Biochemist: The target is RelE, the toxin of a bacterial addiction module. Where does the nanobody sit on it?

Structural biologist: On a largely helical surface, together with a neighbouring strand and the N-terminus. All the structures and effects on binding here are computed predictions, and none is a laboratory measurement.

Biochemist: The target sequence is: MPKYEVYFKSSAEKELYRLDSKLIKLVLSKIELLSFNPRGKGAIKLKGNVSYRYRIGDYRIIYEIDEIRKIVTVFRIRHRKDVYRGF

The starting nanobody is: EVQLVESGGGLVQPGRSLTLSCAASGSAFNLSAYGWYRQAPGKQRELVAAIWARDTNYADSVKGRFTISRDNAKNSIYLQMNSLRPEDTALYYCARYSFALKRFAYWGQGTQVTVSS

The predicted pose of the binder on its target:
Amino acid sequence: MPKYEVYFKSSAEKELYRLDSKLIKLVLSKIELLSFNPRGKGAIKLKGNVSYRYRIGDYRIIYEIDEIRKIVTVFRIRHRKDVYRGF
Amino acid sequence: EVQLVESGGGLVQPGRSLTLSCAASGSAFNLSAYGWYRQAPGKQRELVAAIWARDTNYADSVKGRFTISRDNAKNSIYLQMNSLRPEDTALYYCARYSFALKRFAYWGQGTQVTVSS
Repeated sequence: MPKYEVYFKSSAEKELYRLDSKLIKLVLSKIELLSFNPRGKGAIKLKGNVSYRYRIGDYRIIYEIDEIRKIVTVFRIRHRKDVYRGF
Repeated sequence: EVQLVESGGGLVQPGRSLTLSCAASGSAFNLSAYGWYRQAPGKQRELVAAIWARDTNYADSVKGRFTISRDNAKNSIYLQMNSLRPEDTALYYCARYSFALKRFAYWGQGTQVTVSS
């Protein structure tokens, strides 16, 4: 059983649904791995906030970790070209 | 912690209906895939119905009689079983698919359905 519960913000859920089926399944497999170890290999803490980034091909998963509640919240699934839109 | 808790099983007469429920406490994946499996005595566990996003899939033996659905607000999955037959008698399990393992890998304790006169 996973150690962390994973939630998607509505923005991340919508972004995920826009991907093709093969990429959706890959993203979901990687997010499942984050539910066991959200700070493992490939996870990068973003400077200046509590957010983390995990890269999948040309996409990035942006998430936060609540250690007290054991929750991972996925905020964004963004193509790397769109990274500047979230300022 | 992710847990699956089934309910709604019981003893019913042939031709009647039951609704099974599965509470997915601790599950955070709105996009998770879920299924109902059943196991009759002396038989292997078999898939009855599965749901992922808007897609559903049914065993041939239950098509037209059973309907899987989900309520994301309640984090619950349902199996509406109509026109029940004695051969539907089994222990019914709620299951969650693991995309990492590419199989159903998380299971509830099961709820018994007995269809008998």

Numbering runs sequentially along each chain, with no antibody scheme. Binder N30, in CDR1, hydrogen-bonds to target E13. Would you expect N30S to loosen the binder's hold?

Structural biologist: No, the predicted hold is about the same, so the starting design stays. Serine keeps the bond, which may suffice here, and binder S27 gains contact with target V6.

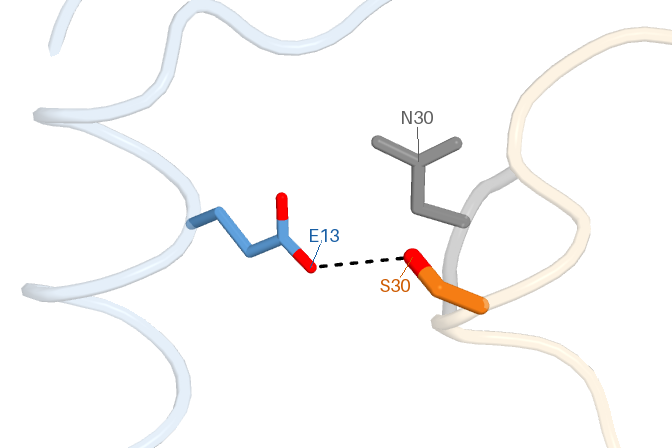
N30S beside target E13, with the old side chain gray, the new one orange and target residues blue. Throughout, dashed lines are the polar contacts of just the one model drawn; the text follows the consensus of the predictions, so the two can differ.

Biochemist: Binder F29, also in CDR1, makes no consistent target contact. In what direction, if any, would F29M move binding?

Structural biologist: Predicted binding stays put. Methionine makes no lasting contact either, and F29 remains.

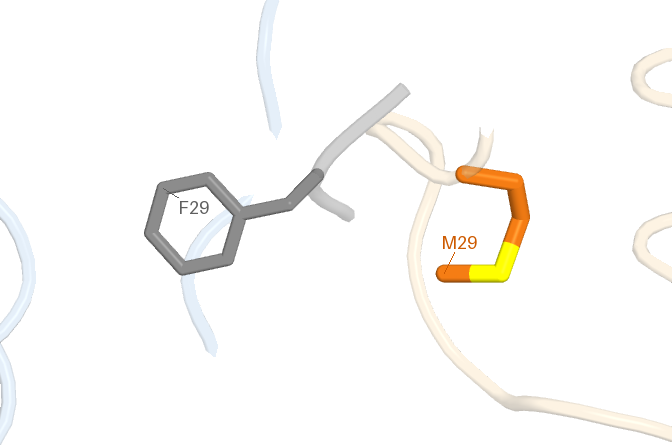
F29M, with the old binder laid onto the new pose and no target residue near enough to draw.

Biochemist: In CDR3, F99 lies against target K25, L28 and S29, and its backbone hydrogen-bonds to target E32. Would the F99N mutant bind less well than the best design so far?

Structural biologist: Yes, less well in the prediction, with no reliable bound arrangement. A small polar amide probably cannot replace the ring's broad contact with the helix.

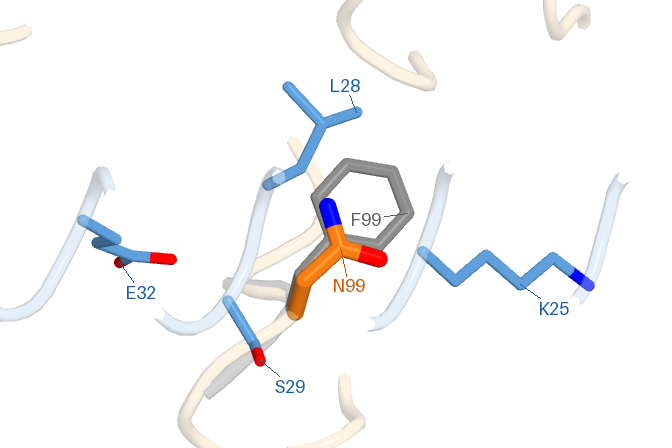
F99N with target K25, L28, S29 and E32.

Biochemist: Its CDR3 neighbour A100 touches target E32 and bonds to it through the backbone. How does A100G affect recognition?

Structural biologist: Predicted recognition suffers, and the binder's placement becomes uncertain. Glycine removes the methyl group and may make the loop too flexible.

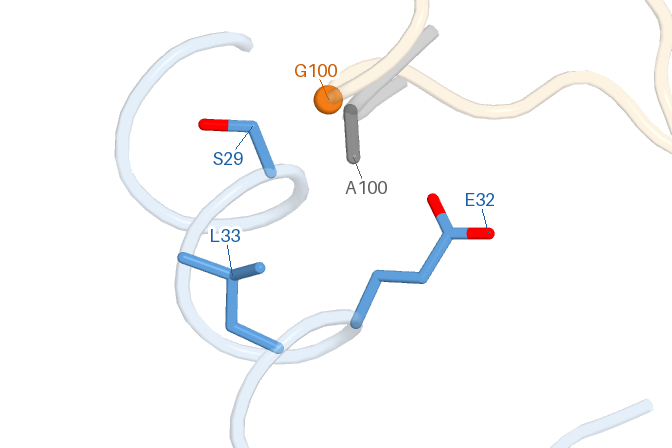
A100G with target S29, E32 and L33.

Biochemist: A53, in CDR2, only grazes target Y17. Would you expect A53I to loosen the hold?

Structural biologist: No, it tightens the predicted hold, and this becomes the best design so far. Isoleucine rests against target Y17, plausibly burying aromatic surface that alanine hardly reaches. Elsewhere, binder S27 gains packing and hydrogen bonds with target E5, while binder V2 and Y106 lose their packing against target P2.

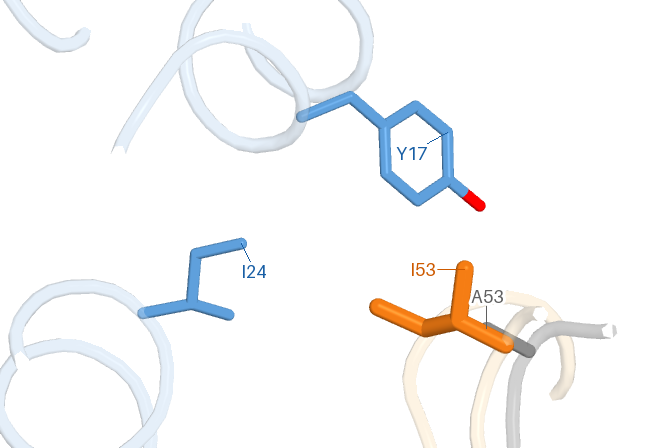
A53I with target Y17 and I24.

Biochemist: With I53 in place, CDR2's W52 covers target S21, I24 and K25. Which way, if any, would W52Q move binding?

Structural biologist: Downward, by prediction, and no dependable pose emerges. Glutamine likely lacks the wide nonpolar face needed to cover that patch.

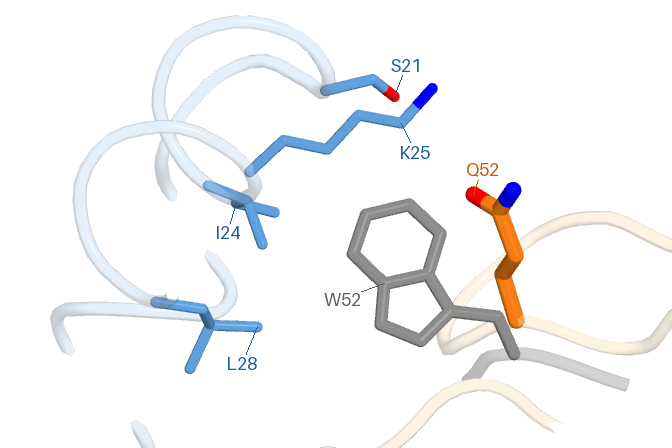
W52Q with target S21, I24, K25 and L28.

Biochemist: Binder F99 still contacts target K25, L28, S29 and E32. Would F99N on this background bind less well than the best design so far?

Structural biologist: Yes, it is predicted to bind far less well, again without a trustworthy placement. The added CDR2 contact apparently cannot compensate for losing the ring.

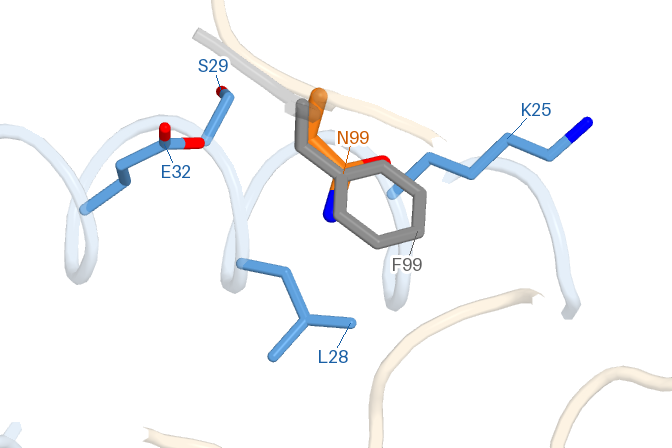
F99N in the I53 background, with target K25, L28, S29 and E32.

Biochemist: Y106, in CDR3, now just brushes target P2 and E32. Can you help me understand what Y106H does to recognition?

Structural biologist: Modelled recognition looks essentially the same, so tyrosine stays. Histidine has no steady partner, binder E1 loses contact with target M1, and binder N30 loses its bond to target E13. Tyrosine may contribute little in this particular pose.

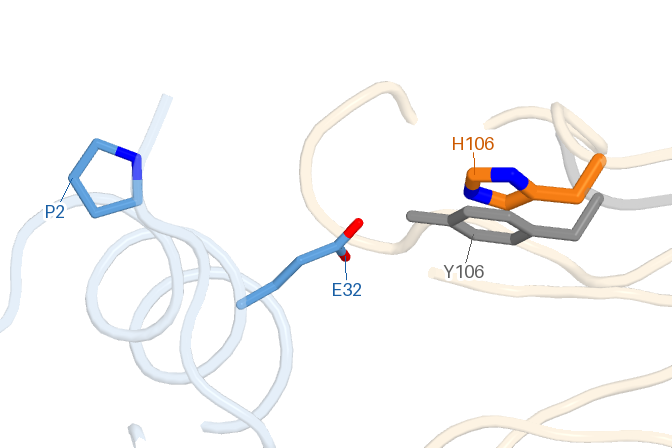
Y106H with target P2 and E32.

Biochemist: Binder A100 now touches target E32 and L33, keeping its backbone bond to E32. Would A100L loosen the hold?

Structural biologist: No, the computed hold tightens, and L100 joins I53 in the best design so far. Leucine keeps those contacts and reaches target F36. Binder A28 gains a backbone bond with target V6 and binder Y106 settles against target P2, although binder S27's bonds to target E5 and binder E1's contact with target M1 go. With glycine worse and leucine better, nonpolar bulk seems useful here.

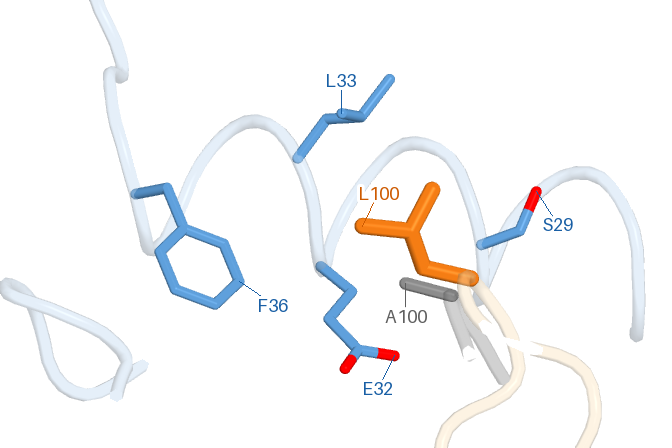
A100L with target S29, E32, L33 and F36.

Biochemist: CDR1's L31 nestles among target F8, E13, L16, Y17 and L28. In what direction, if any, would L31I move binding?

Structural biologist: In neither direction, as modelled, so leucine stays. Isoleucine drops the contact with target E13 but keeps the hydrophobic partners, which probably makes it an even exchange.

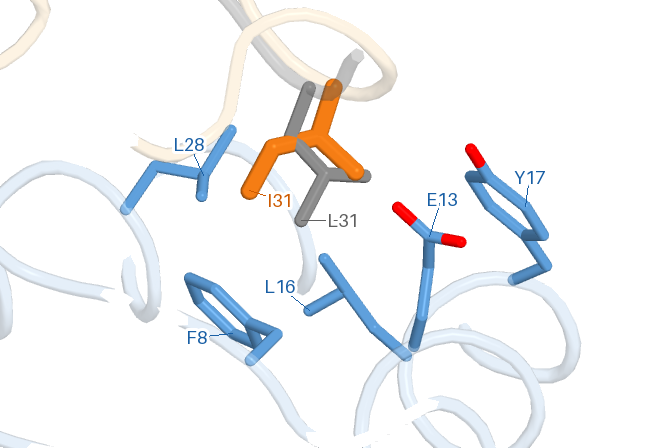
L31I with target F8, E13, L16, Y17 and L28.

Biochemist: S98, in CDR3, hydrogen-bonds to target E32. Would the S98D mutant bind less well than the best design so far?

Structural biologist: Yes, far less well by prediction, with no convincing pose. Aspartate replaces a hydrogen-bond donor with a negative charge, which the glutamate likely repels.

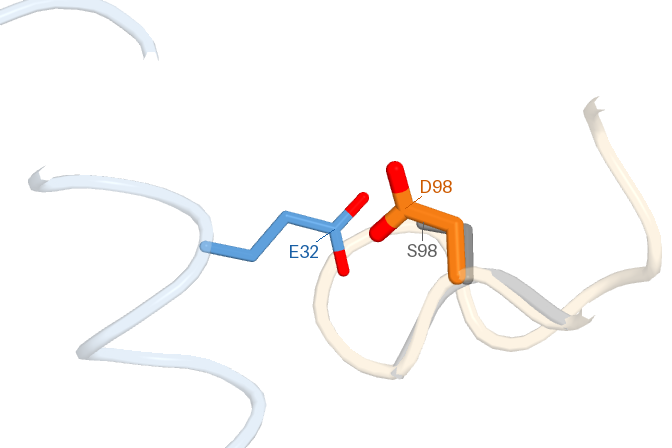
S98D laid onto the earlier design's pose, beside target E32.

Biochemist: Back to binder L31, among target F8, E13, L16, Y17 and L28. What is the effect of L31V on recognition?

Structural biologist: Predicted recognition improves, and V31 is carried forward with I53 and L100. Valine keeps all those partners except E13. So does isoleucine, so the contacts don't explain the gain, though the smaller side chain may fit more comfortably.

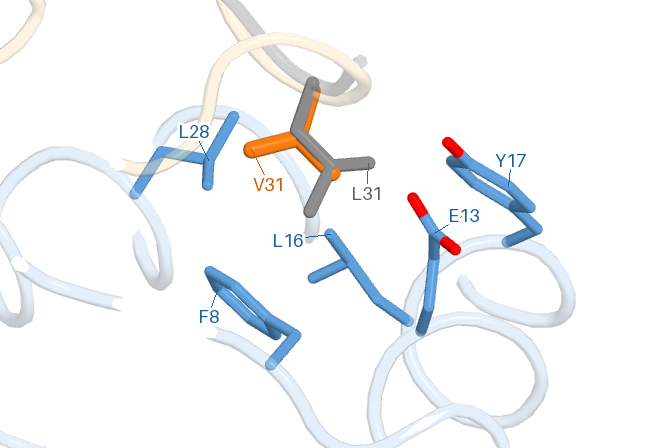
L31V with target F8, E13, L16, Y17 and L28.

Biochemist: Binder N30 now both presses against target E13 and hydrogen-bonds to it. Would you expect N30D to loosen the hold?

Structural biologist: Yes, the predicted hold loosens greatly, and the binder cannot be placed with confidence. Aspartate has nearly the same shape, so the likely cause is trading the amide donor for a negative charge beside a glutamate.

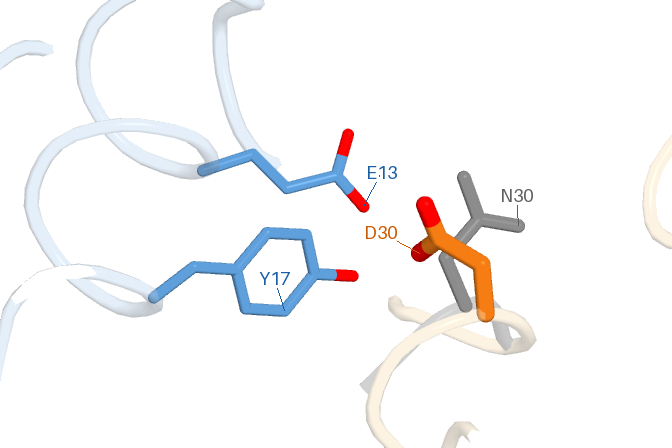
N30D laid onto the earlier design's pose, with target E13 and Y17.

Biochemist: Starting from that same contact between binder N30 and target E13, which way, if any, would N30S move binding now?

Structural biologist: Sharply downward in the prediction. Serine keeps the hydrogen bond but loses the packing. Binder V2 and Y106 lose their packing on the target's N-terminus, while binder S27 meets target Y7. This substitution is neutral in the starting design, so the present pose may depend more on asparagine's reach.

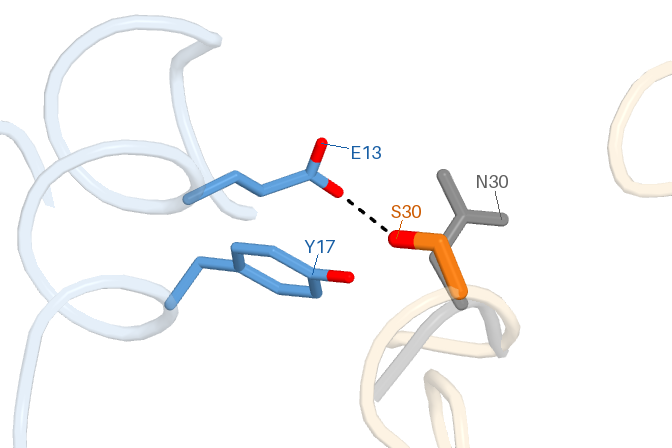
N30S in the V31 background, with target E13 and Y17.

Biochemist: Binder S98 still bonds to target E32. Would the S98M mutant bind less well than the best design so far?

Structural biologist: Yes, its computed binding is much weaker. Methionine reaches target F36, and binder W52 and F99 add contacts with target S21 and E32, respectively. But the serine's bond is gone, as is the packing of binder V2 and Y106 on the target's N-terminus. Extra packing apparently cannot repay those losses.

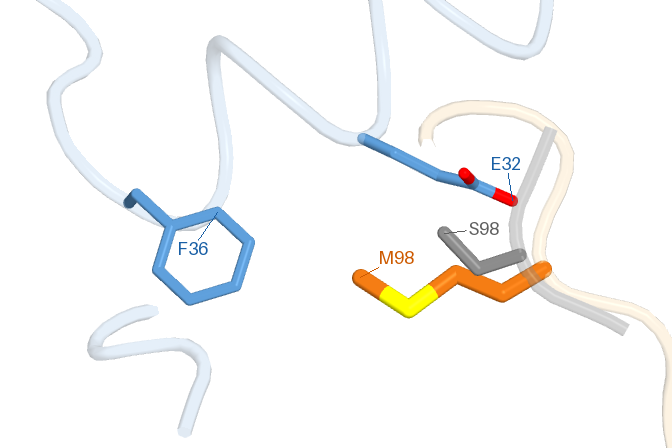
S98M with target E32 and F36.

Biochemist: G26, in CDR1, scarcely reaches target Y7. How does G26L affect recognition?

Structural biologist: Modelled recognition suffers. Leucine does lie against target Y7, and binder V2 gains target M1, while binder Y106 loses target P2. The contacts give no clear explanation; perhaps the loop needs glycine's backbone freedom.

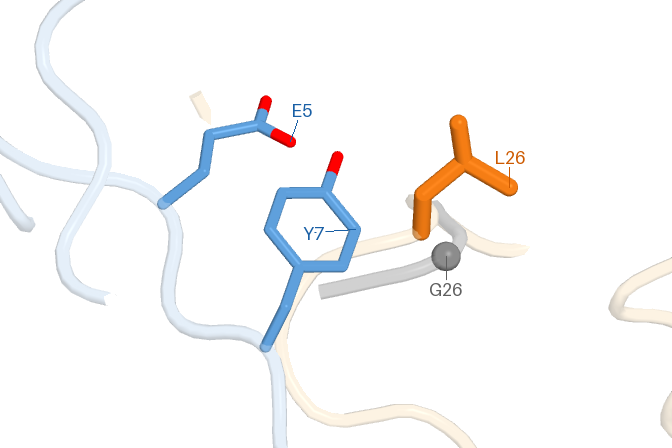
G26L with target E5 and Y7.

Biochemist: Next along CDR1, S27 touches target E5 and hydrogen-bonds to the backbone of target V6. Would S27Y loosen the hold?

Structural biologist: No, the predicted hold is about unchanged, and serine stays. The pose shifts, with tyrosine against target V6, F8 and I31, and binder N30 and V31 reaching target Y17 and I24, respectively. However, binder A28 and N30 lose their hydrogen bonds, binder V2 leaves target P2, and binder E1 nears the like-charged target E5. Gains and losses plausibly cancel.

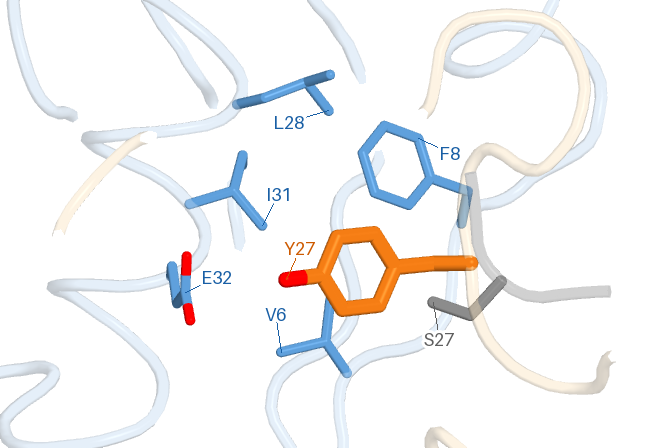
S27Y, with the old binder laid onto the new pose, beside target V6, F8, L28, I31 and E32.

Biochemist: Binder Y106 now rests on target M1 and P2 and hydrogen-bonds to target E32. In what direction, if any, would Y106M move binding?

Structural biologist: Steeply downward, as computed. Methionine finds no stable contact and binder V2 loses target P2, although binder E1 gains a backbone bond to target E5. The ring and hydroxyl probably matter once engaged; the tolerated histidine belongs to a background where tyrosine hardly touches the target.

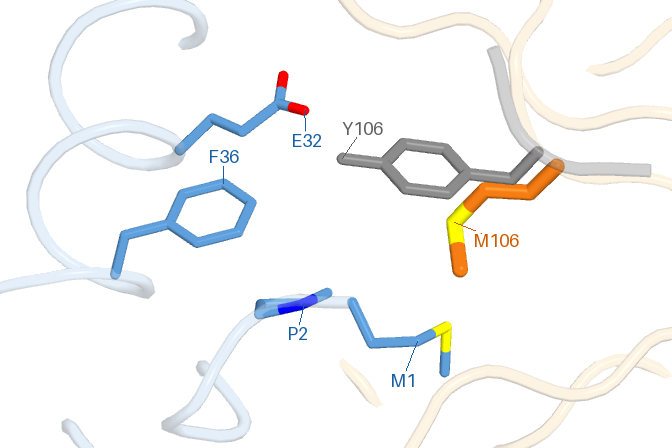
Y106M with target M1, P2, E32 and F36.

Biochemist: Consider binder S98 and its bond to target E32 again. Would the S98A mutant bind less well than the best design so far?

Structural biologist: Yes, far less well in the prediction. Alanine only skims target E32. Binder E1, S27 and W52 gain contacts, but binder V2, A28 and Y106 lose theirs with target P2, V6 and M1, respectively. Alanine adds neither charge nor bulk, so the missing hydroxyl is the likeliest problem shared by all three substitutions here.

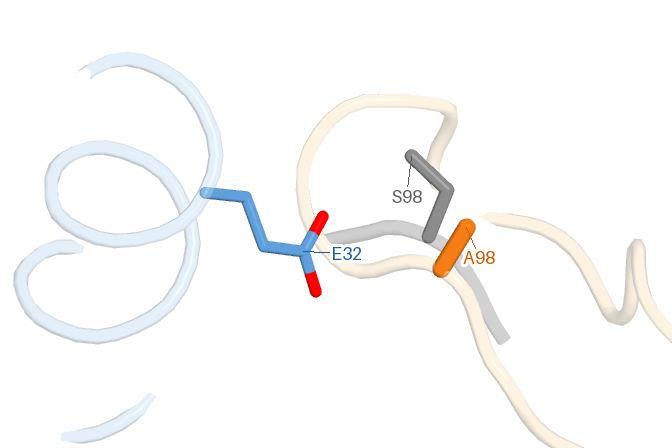
S98A beside target E32.

Biochemist: Which design ranks best overall?

Structural biologist: The one carrying A53I, A100L and L31V. Its predicted binding is far better than the starting design's, and its interface is modelled with confidence.

Its sequence is: EVQLVESGGGLVQPGRSLTLSCAASGSAFNVSAYGWYRQAPGKQRELVAAIWIRDTNYADSVKGRFTISRDNAKNSIYLQMNSLRPEDTALYYCARYSFLLKRFAYWGQGTQVTVSS

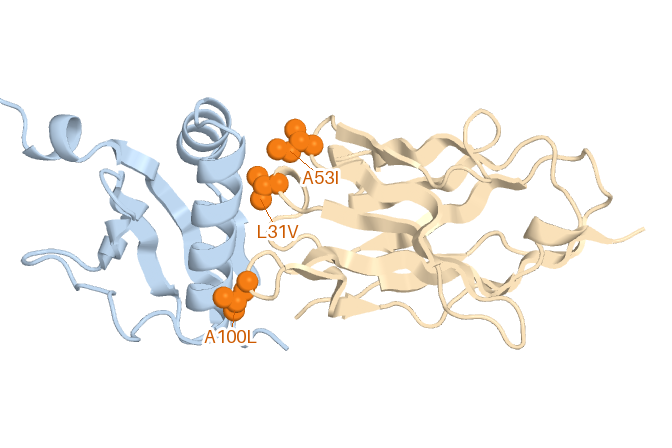
The whole final complex, with the target pale blue, the binder pale orange and the side chains that differ from the start as orange spheres.

Biochemist: So what does this target want from a binder?

Structural biologist: The predictions favor well-fitted nonpolar side chains against its helical surface. That means a compact valine at binder position 31 among target F8, L16, Y17 and L28, isoleucine at 53 against target Y17, and leucine at 100 beside target E32 and L33. The binder's aromatic W52 and F99 cover the stretch around target K25 and L28.

They also favor neutral hydrogen-bond donors facing the target's glutamates. Binder N30 serves target E13, while binder S98, Y106 and the backbone at 99 and 100 surround target E32. At the edge, binder S27 and A28 bond to the backbone of target V6, and binder V2 and Y106 rest on the target's N-terminus.

In the binder, the predictions argue against negative charge at 30 or 98, losing the hydroxyl at 98, polar amides at 52 or 99, glycine at 100 and leucine at 26. They also favor keeping N30 and Y106, since a position that tolerates change in one background can be sensitive in another.